Interviewer: The target is a DUF374 domain-containing protein from Hyphomonadaceae, possibly just one domain of it: MKSLLRSSAVAAILGRLIWAWMALVAHTVRWTVEVDPAAREAWRENDGIVVASWHSRIMILPVGWIRFIRGWKDRVNRAAMLISLSPDGEAVARAIDHLQLHAVRGSAANKKKRKDKGGARAIAEAARLLKSGSAVCITPDGPRGPAEQVSPGAIMIAQRAGAPIVPYALSITPCWRLKTWDRFIIPFPFTKGAIILGAPIAAPRTADPEALRAELQARLDEATRRADMLCGRKPETATDPSPK

The starting design is a minibinder of 69 residues: DLEYYINELMETLEKAKEAIEKIKDKAENFESDEDALMIILLTIDLVTYIIIAKYKIKWIKEEIEKLLQ

The predicted pose of the binder on its target:
């Protein structure tokens, strides 16, 4: 049995094919990009930035860095993603590695006997990155939702680091919306998309966390609506207005 | 806009060139199944960059057509 047929080789090939899909999406989609001038300036003026985006958009999150932001060569000059990856995510992790992004893994591989150690370590690593020239992308509604509702954790990380929060919305059409809690987007190459970087939200330790959460919620909702409009994507069907 | 797409095309072509050079090196120094695997992985990279380059050329042509109007 040749090593090319071993499961390690198969995992390597699958990871590279996922990378190729993500690279094709990043580089063959026509992206309409809107950057708030205050967001552009935040990359120049800060040691770190929290970038917040919805969990459903994870597969297109790297595009902003890959295609646009890394060419800015500002004080913030690196990018990382703080996301939960499932135990079955090895091929996706290999794809992210080949995209040359730093993945800060949270409690995605949370094992019962090691409860919460991964989460605390991920928060500490995010804080270090936010002090040393990194934009750290988080998904404030993940991993468990509810969809498109900002949790306090995103605010906590920003306040601990003294880093502003930039709303980061992405949309693409056509795409496949999975029947998951977040209607996860599987993007297609050779399509049309939009990227919005909204005005930063200052997050000092002294600010009311709930006020920051509500403001981020409102700005992410608006940026998402704007991104959907710019690329021509039909808004997701609203939830039943009469839930029991 | 046009300059941006030209710069992206040049970066893509440089990555394709690097993949070709690595494939040639692995083929000339071929010793093991691991070399064969790396050639396969680099070939996936090369094909991907070629497809991307073709689309960047398409976008450059579209930008030139707009300027000629």
């Amino acid at each position: 049995m040749k090593s090319l047929l071993r499961s390690s080789a198969v995992a390597a090939i699958l990871g590279r094919l996922i990378w190729a899909w993500m690279a094709l999406v990043a580089h063959t989609v026509r992206w309409t990009v809107e950057v708030d001038p205050a967001a552009r300036e935040a990359w120049r003026e800060n040691d770190g930035i929290v970038v917040a985006s919805w969990h459903s958009r994870i597969m297109i999150l790297p595009v902003g860095w890959i295609r646009f932001i890394r060419g800015w060569k500002d004080r913030v000059n690196r990018a990382a993603m703080l996301i939960s990856l499932s135990p079955d995510g090895e091929a996706v992790a290999r794809a992210i590695d080949h995209l040359q992004l730093h993945a800060v893994r949270g409690s995605a591989a949370n094992k019962k006997k090691r409860k919460d150690k991964g989460g605390a370590r991920a928060i500490a690593e995010a804080a270090r990155l936010l002090k040393s020239g990194s934009a750290v992308c988080i998904t404030p509604d993940g991993p468990r939702g509810p969809a498109e509702q900002v949790s306090p954790g995103a605010i906590m990380i920003a306040q601990r680091a003294g880093a502003p929060i930039v709303p980061y919305a992405l949309s693409i059409t056509p795409c496949w919306r999975l029947k998951t809690w977040d209607r996860f987007i599987i993007p297609f190459p050779f399509t049309k998309g939009a990227i919005i970087l909204g005005a930063p939200i200052a997050a000092p330790r002294t600010a009311d966390p709930e006020a920051l959460r509500a403001e981020l919620q409102a700005r992410l909702d608006e940026a998402t609506r704007r991104a959907d409009m710019l690329c021509g994507r039909k808004p997701e069907t609203a939830t039943d207005p009469s839930p029991k | 806009d046009l300059e941006y797409y030209i710069n992206e095309l040049m970066e893509t072509l440089e990555k394709a060139k690097e993949a070709i050079e690595k494939i040639k090196d692995k083929a000339e120094n071929f010793e093991s199944d691991e070399d064969a695997l790396m050639i396969i992985l680099l070939t996936i990279d090369l094909v991907t960059y070629i497809i991307i380059a073709k689309y960047k050329i398409k976008w450059i042509k579209e930008e030139i057509e707009k300027l000629l109007q």

Where does it sit on the target?

Designer: On a mostly helical site. The binder's second helix lies along the target from Ala9 to Arg30 and also reaches Phe190, while its first helix meets target Arg67, Phe68 and Arg70. All structures and binding effects here are computed, and would need experiments to confirm them.

Interviewer: What happens with Y55V/K56L, in the second helix?

Designer: Predicted affinity falls sharply. In the starting design, binder Tyr55 rests against target Thr28 and Phe190, while binder Lys56 lies against target His27 and hydrogen-bonds to its backbone. The variant has no reliable bound position, and this step cannot separate the two mutations.

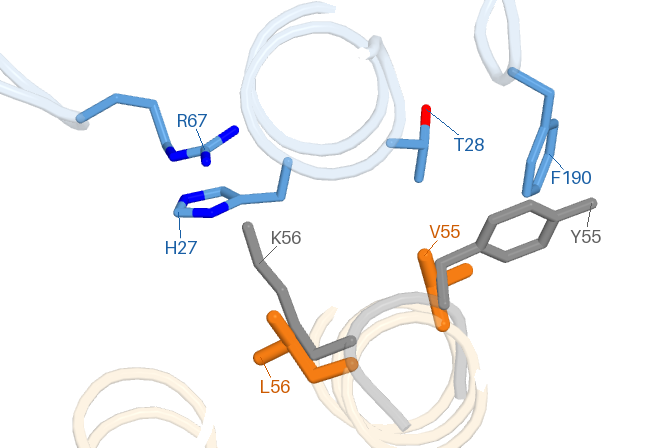
Y55V/K56L is shown with old side chains in gray, new ones in orange, and target His27, Thr28, Arg67 and Phe190 in blue. In every panel, a dashed line is a polar contact in that particular model; the description keeps to bonds found in a majority of the models.

Interviewer: And K56L alone?

Designer: It too is strongly disfavored by the calculation, again without a dependable placement. Leucine removes a positive charge near target Arg67, which might seem helpful, but its side chain cannot hydrogen-bond to target His27. That bond probably outweighs the repulsion. The starting sequence remains the working design.

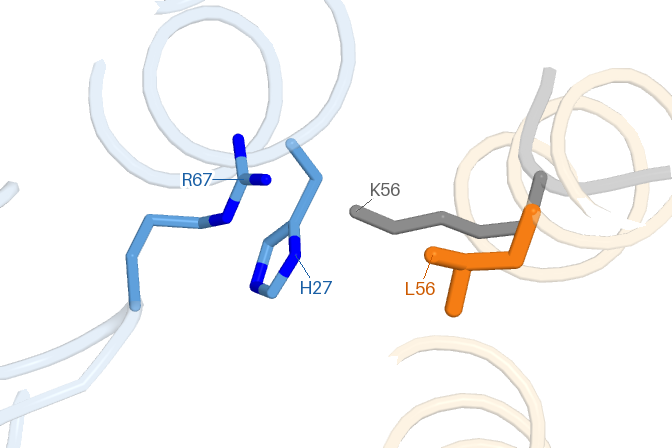
K56L appears beside target His27 and Arg67.

Interviewer: What about M10I/I20A, in the first helix?

Designer: The pair is predicted to bind better and enters the working design. Neither position has a lasting contact with the target before or after, so the contacts don't explain the gain, and neither mutation can be credited alone.

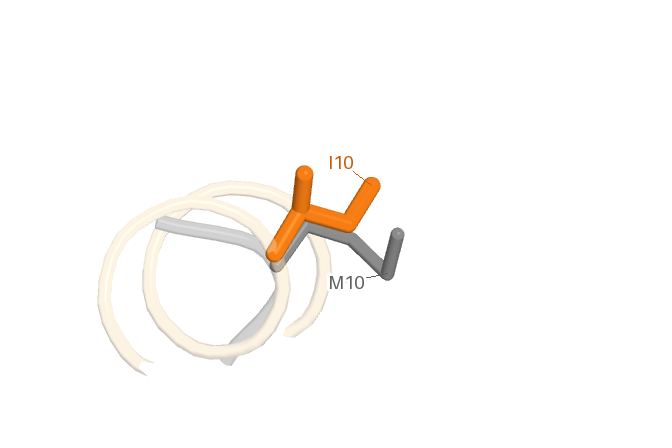
M10I is shown, with no target residue near enough to draw.

Interviewer: How does D45L fare?

Designer: It is far less likely to bind, by the model. Binder Asp45, midway along the second helix, forms a salt bridge with target Arg16, hydrogen-bonds to target His98 and touches target Trp19. Leucine is similar in shape but can make neither polar interaction, which may be why the variant cannot be placed with confidence.

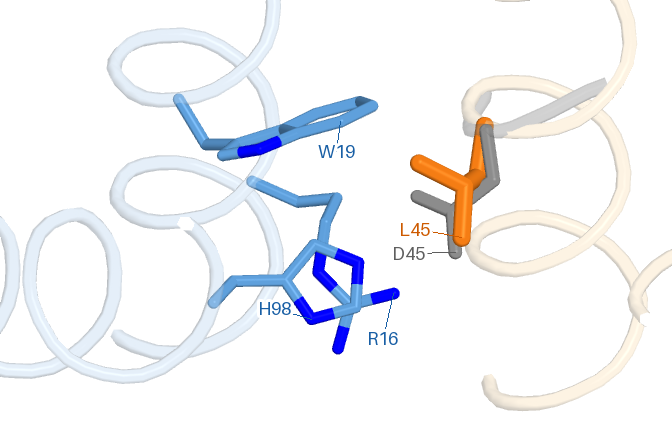
D45L is laid onto the earlier design's pose, beside target Arg16, Trp19 and His98.

Interviewer: And E62G, toward the end of that helix?

Designer: Predicted affinity drops steeply. The salt bridge from binder Glu62 to target Arg30 disappears, and binder Trp59 also loses contact with target Val29 and Arg30. The charge pair may hold this end of the interface together, and glycine may also loosen the helix.

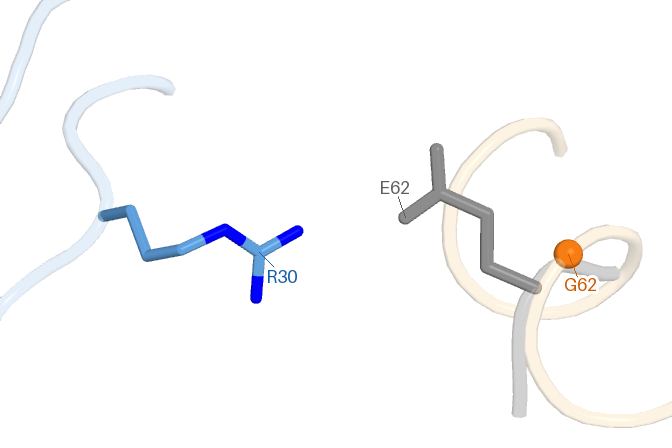
E62G is shown with target Arg30.

Interviewer: What does K15N/Y55F do?

Designer: It is favored by the calculation, and both mutations are carried forward. Binder Lys15, in the first helix, only grazes target Gln100, and asparagine there makes no persistent contact. Binder Phe55 meets target Thr28 and Phe190 just as tyrosine does. Dropping the hydroxyl may suit that largely nonpolar patch, but either mutation could be responsible.

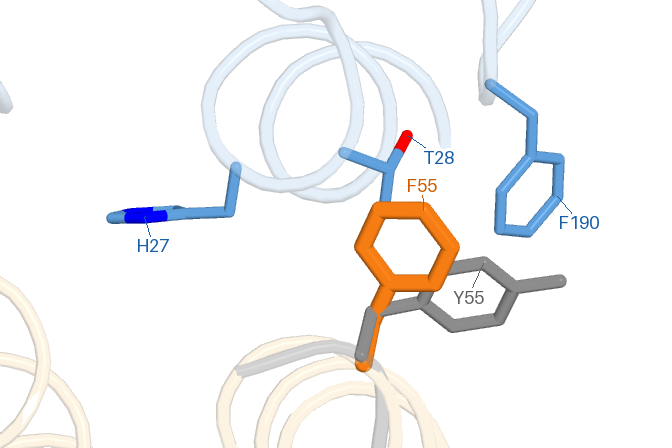
Y55F appears with target His27, Thr28 and Phe190.

Interviewer: How about Y4E/W59Y?

Designer: That variant is predicted to bind much worse. Binder Tyr4 hydrogen-bonds to target Arg67, including its backbone, and leans on target Phe68. Binder Trp59 covers target Thr28, Val29 and Arg30. Neither replacement keeps a stable contact, so each helix loses an aromatic foothold, and their shares of the cost are unclear.

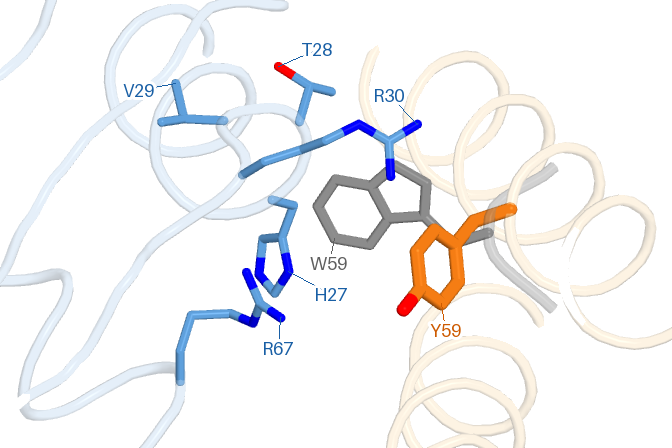
W59Y is shown with target His27, Thr28, Val29, Arg30 and Arg67.

Interviewer: What comes of L41A?

Designer: Predicted affinity falls. Binder Leu41, early in the second helix, fits against target Ala12, Ile13 and Arg16, whereas alanine reaches only the arginine. Binder Leu37 also loses target Ile13. A methyl group seems too small to fill this part of the interface.

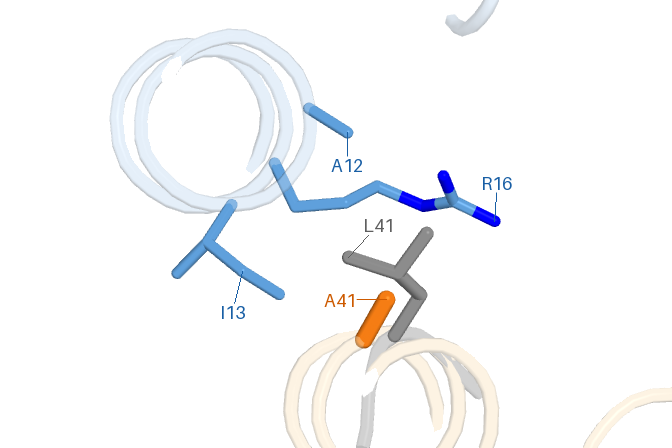
L41A appears beside target Ala12, Ile13 and Arg16.

Interviewer: And T48L?

Designer: The calculation strongly disfavors it. At the centre of the interface, leucine touches the same target residues as binder Thr48: Trp19, Ala20 and Leu24. However, binder Ile51 loses target Leu24, and binder Ile52 loses target Ala23. The larger side chain probably props the two helices apart, at its neighbours' expense.

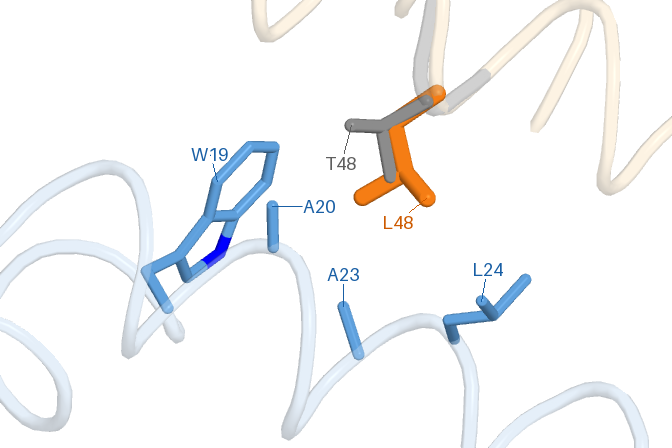
T48L is shown with target Trp19, Ala20, Ala23 and Leu24.

Interviewer: What is the result of D45P?

Designer: Binding is predicted to be far worse. Proline still touches target Arg16 and Trp19, but the salt bridge and the hydrogen bond to target His98 are gone. So is the bond from the backbone of binder Leu41 to target Arg16. As with leucine, the missing carboxylate is a likely cause, and proline may distort the helix as well.

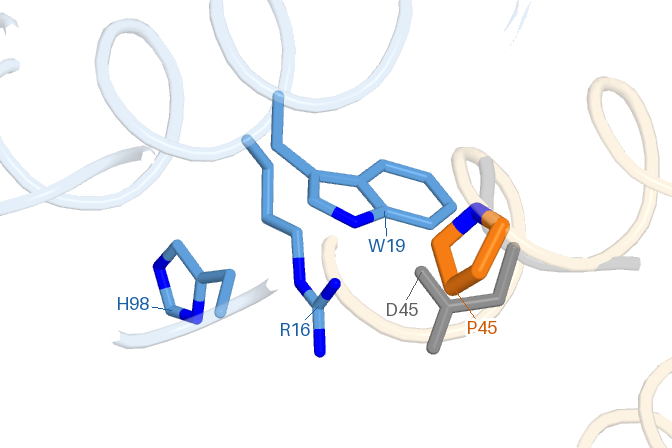
D45P appears with target Arg16, Trp19 and His98.

Interviewer: And E8Y/D45V?

Designer: By the model, it is much less likely to bind. The pair removes two salt bridges, from binder Glu8 to target Arg67 and from binder Asp45 to target Arg16, and no trustworthy bound arrangement emerges. This fits the other replacements of Asp45, though E8Y may contribute.

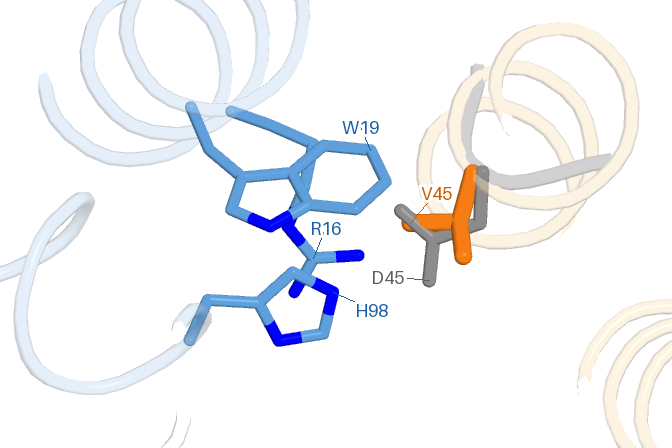
D45V is overlaid on the earlier design's pose, with target Arg16, Trp19 and His98.

Interviewer: Where does E8Q/F55Y come out?

Designer: Far inferior to the working design by the score. Binder Gln8 lacks the charge to pair with target Arg67 and only brushes target His27, while binder Tyr4 comes away from target Phe68. Binder Tyr55 keeps the contacts that phenylalanine makes. The lost salt bridge is a plausible cause, but the restored hydroxyl cannot be excluded.

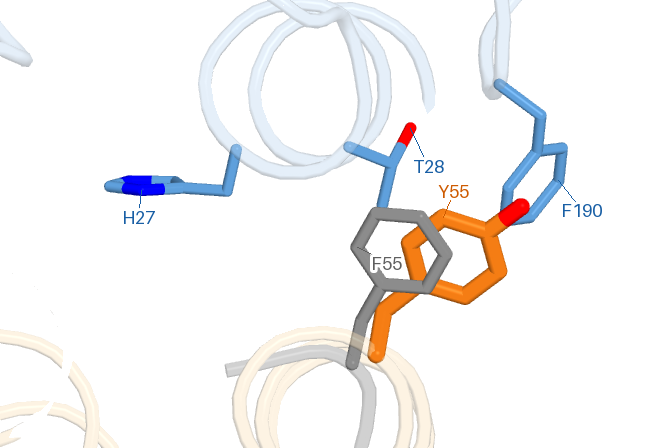
F55Y is shown beside target His27, Thr28 and Phe190.

Interviewer: What about I51L/F55K?

Designer: Predicted affinity falls a long way. Binder Leu51 still meets target Leu24, and binder Lys55 still meets target Thr28 and Phe190, so no lost contact accounts for it. A charge on that patch may be costly because it must shed water, or leucine may fit less well than isoleucine.

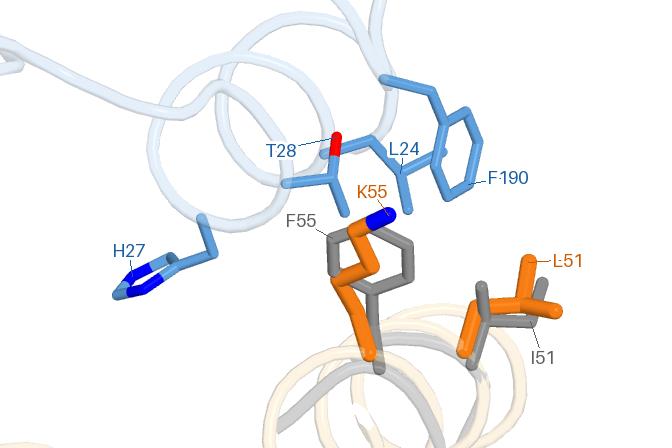
I51L/F55K appears with target Leu24, His27, Thr28 and Phe190.

Interviewer: And F55V?

Designer: Predicted affinity rises, and valine joins the working design. It keeps the contacts with target Thr28 and Phe190, suggesting that a compact nonpolar side chain is enough and a ring is unnecessary. That also fits K56L being the main liability in the first step.

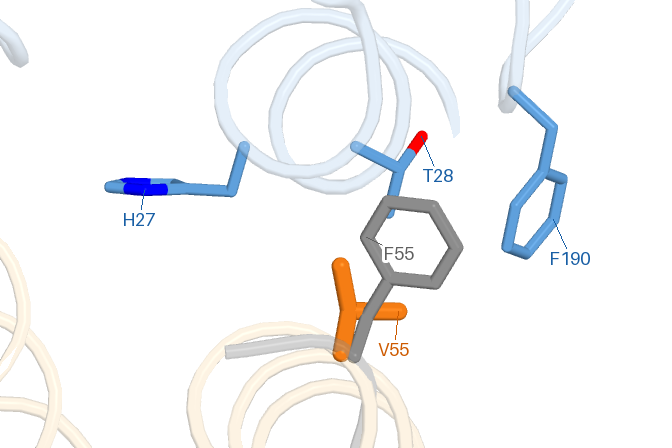
F55V is shown with target His27, Thr28 and Phe190.

Interviewer: How does W59D turn out?

Designer: It is heavily disfavored by the calculation. The broad ring system of binder Trp59 spans target Thr28, Val29 and Arg30, and aspartate holds on to none of them, despite the arginine's opposite charge. Since tyrosine also loses these contacts in Y4E/W59Y, the position seems to need tryptophan's large surface.

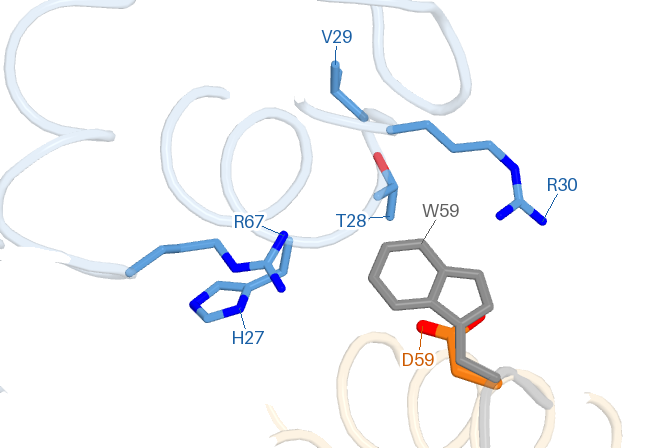
W59D appears beside target His27, Thr28, Val29, Arg30 and Arg67.

Interviewer: What happens with I51Y?

Designer: It is predicted to bind worse. Binder Ile51 sits against target Leu24, a natural pairing of two aliphatic side chains, while tyrosine only skims that leucine. The longer, flatter side chain probably cannot settle into the same space.

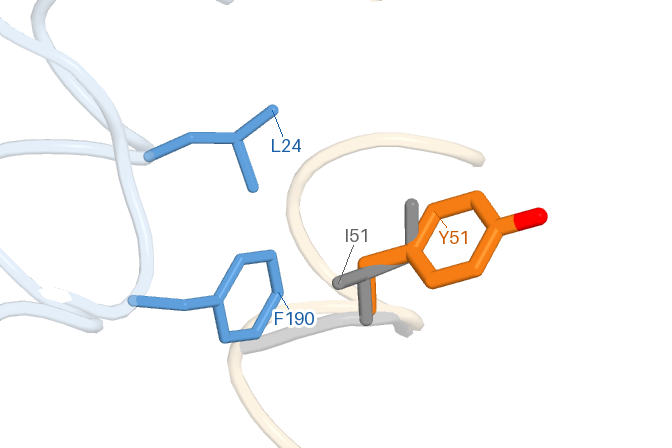
I51Y is shown with target Leu24 and Phe190.

Interviewer: And L42N?

Designer: It is superior by the score, and the working design takes it up. This position on the second helix has only a glancing contact with target Arg16, as either leucine or asparagine, so the contacts leave the gain unexplained. A polar residue may simply suit the rim of the interface.

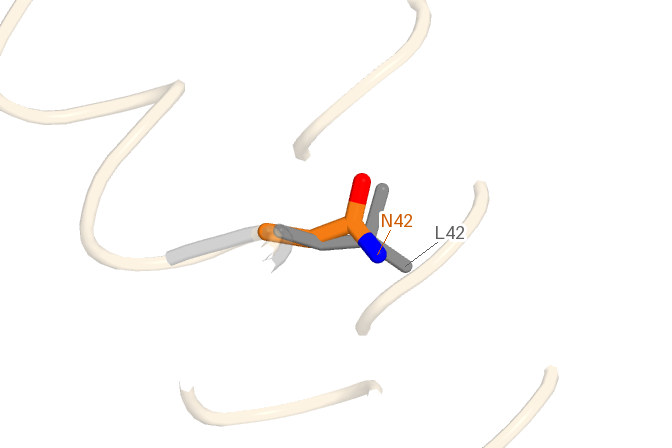
L42N is shown, with no target residue close enough to include.

Interviewer: What does I52L do?

Designer: The model makes it less likely to bind, so isoleucine stays. Binder Ile52 touches target Ala23 and His27, and leucine adds target Leu24. But binder Thr48 then loses that same leucine, and binder Trp59 loses target Val29. Moving the branch point of the side chain apparently disturbs the fit along the helix.

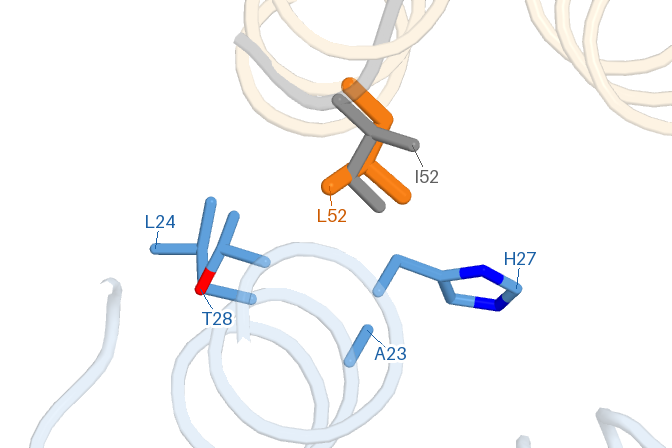
I52L appears with target Ala23, Leu24, His27 and Thr28.

Interviewer: Which design ranks highest overall?

Designer: The one carrying M10I/K15N/I20A/L42N/Y55V relative to the start: DLEYYINELIETLENAKEAAEKIKDKAENFESDEDALMIILNTIDLVTYIIIAKVKIKWIKEEIEKLLQ

It is predicted to bind far better than the starting design, and its interface is modelled with confidence.

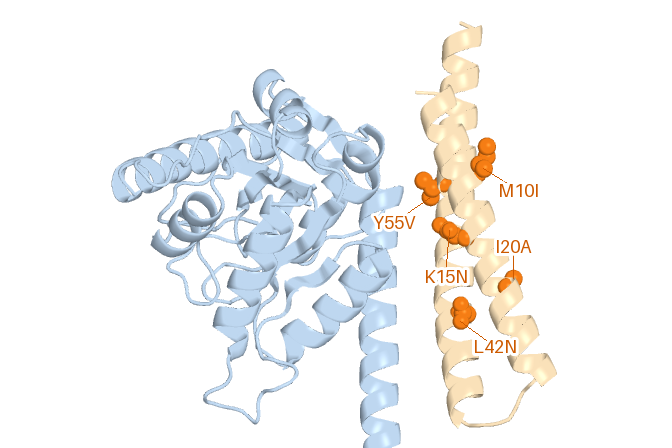
The whole final complex is shown with the target in pale blue, the binder in pale orange and the side chains that differ from the start as orange spheres.

Interviewer: So what does this target want from a binder?

Designer: The predictions favor a closely fitted, mostly nonpolar stripe along the binder's second helix. That means Leu41 against target Ala12 and Ile13, a small residue like Thr48 opposite target Ala20, and isoleucines at 51 and 52 by target Leu24 and Ala23. Further along, they favor compact Val55 by target Phe190 and broad Trp59 across target Thr28 to Arg30.

They also favor polar partners around that stripe: binder Asp45 for target Arg16 and His98, binder Glu62 for target Arg30, and binder Lys56 for the backbone of target His27. Binder Tyr4 and Glu8 look worth keeping beside target Arg67, though that evidence comes only from paired mutations.

The changes to avoid, by these predictions, are removing those polar partners, putting proline or glycine in their place, shrinking binder Leu41 or Trp59, adding bulk at binder positions 48 or 51, and altering the branching at 52. The room for predicted gains lies at binder position 55 and at positions that make little or no contact with the target.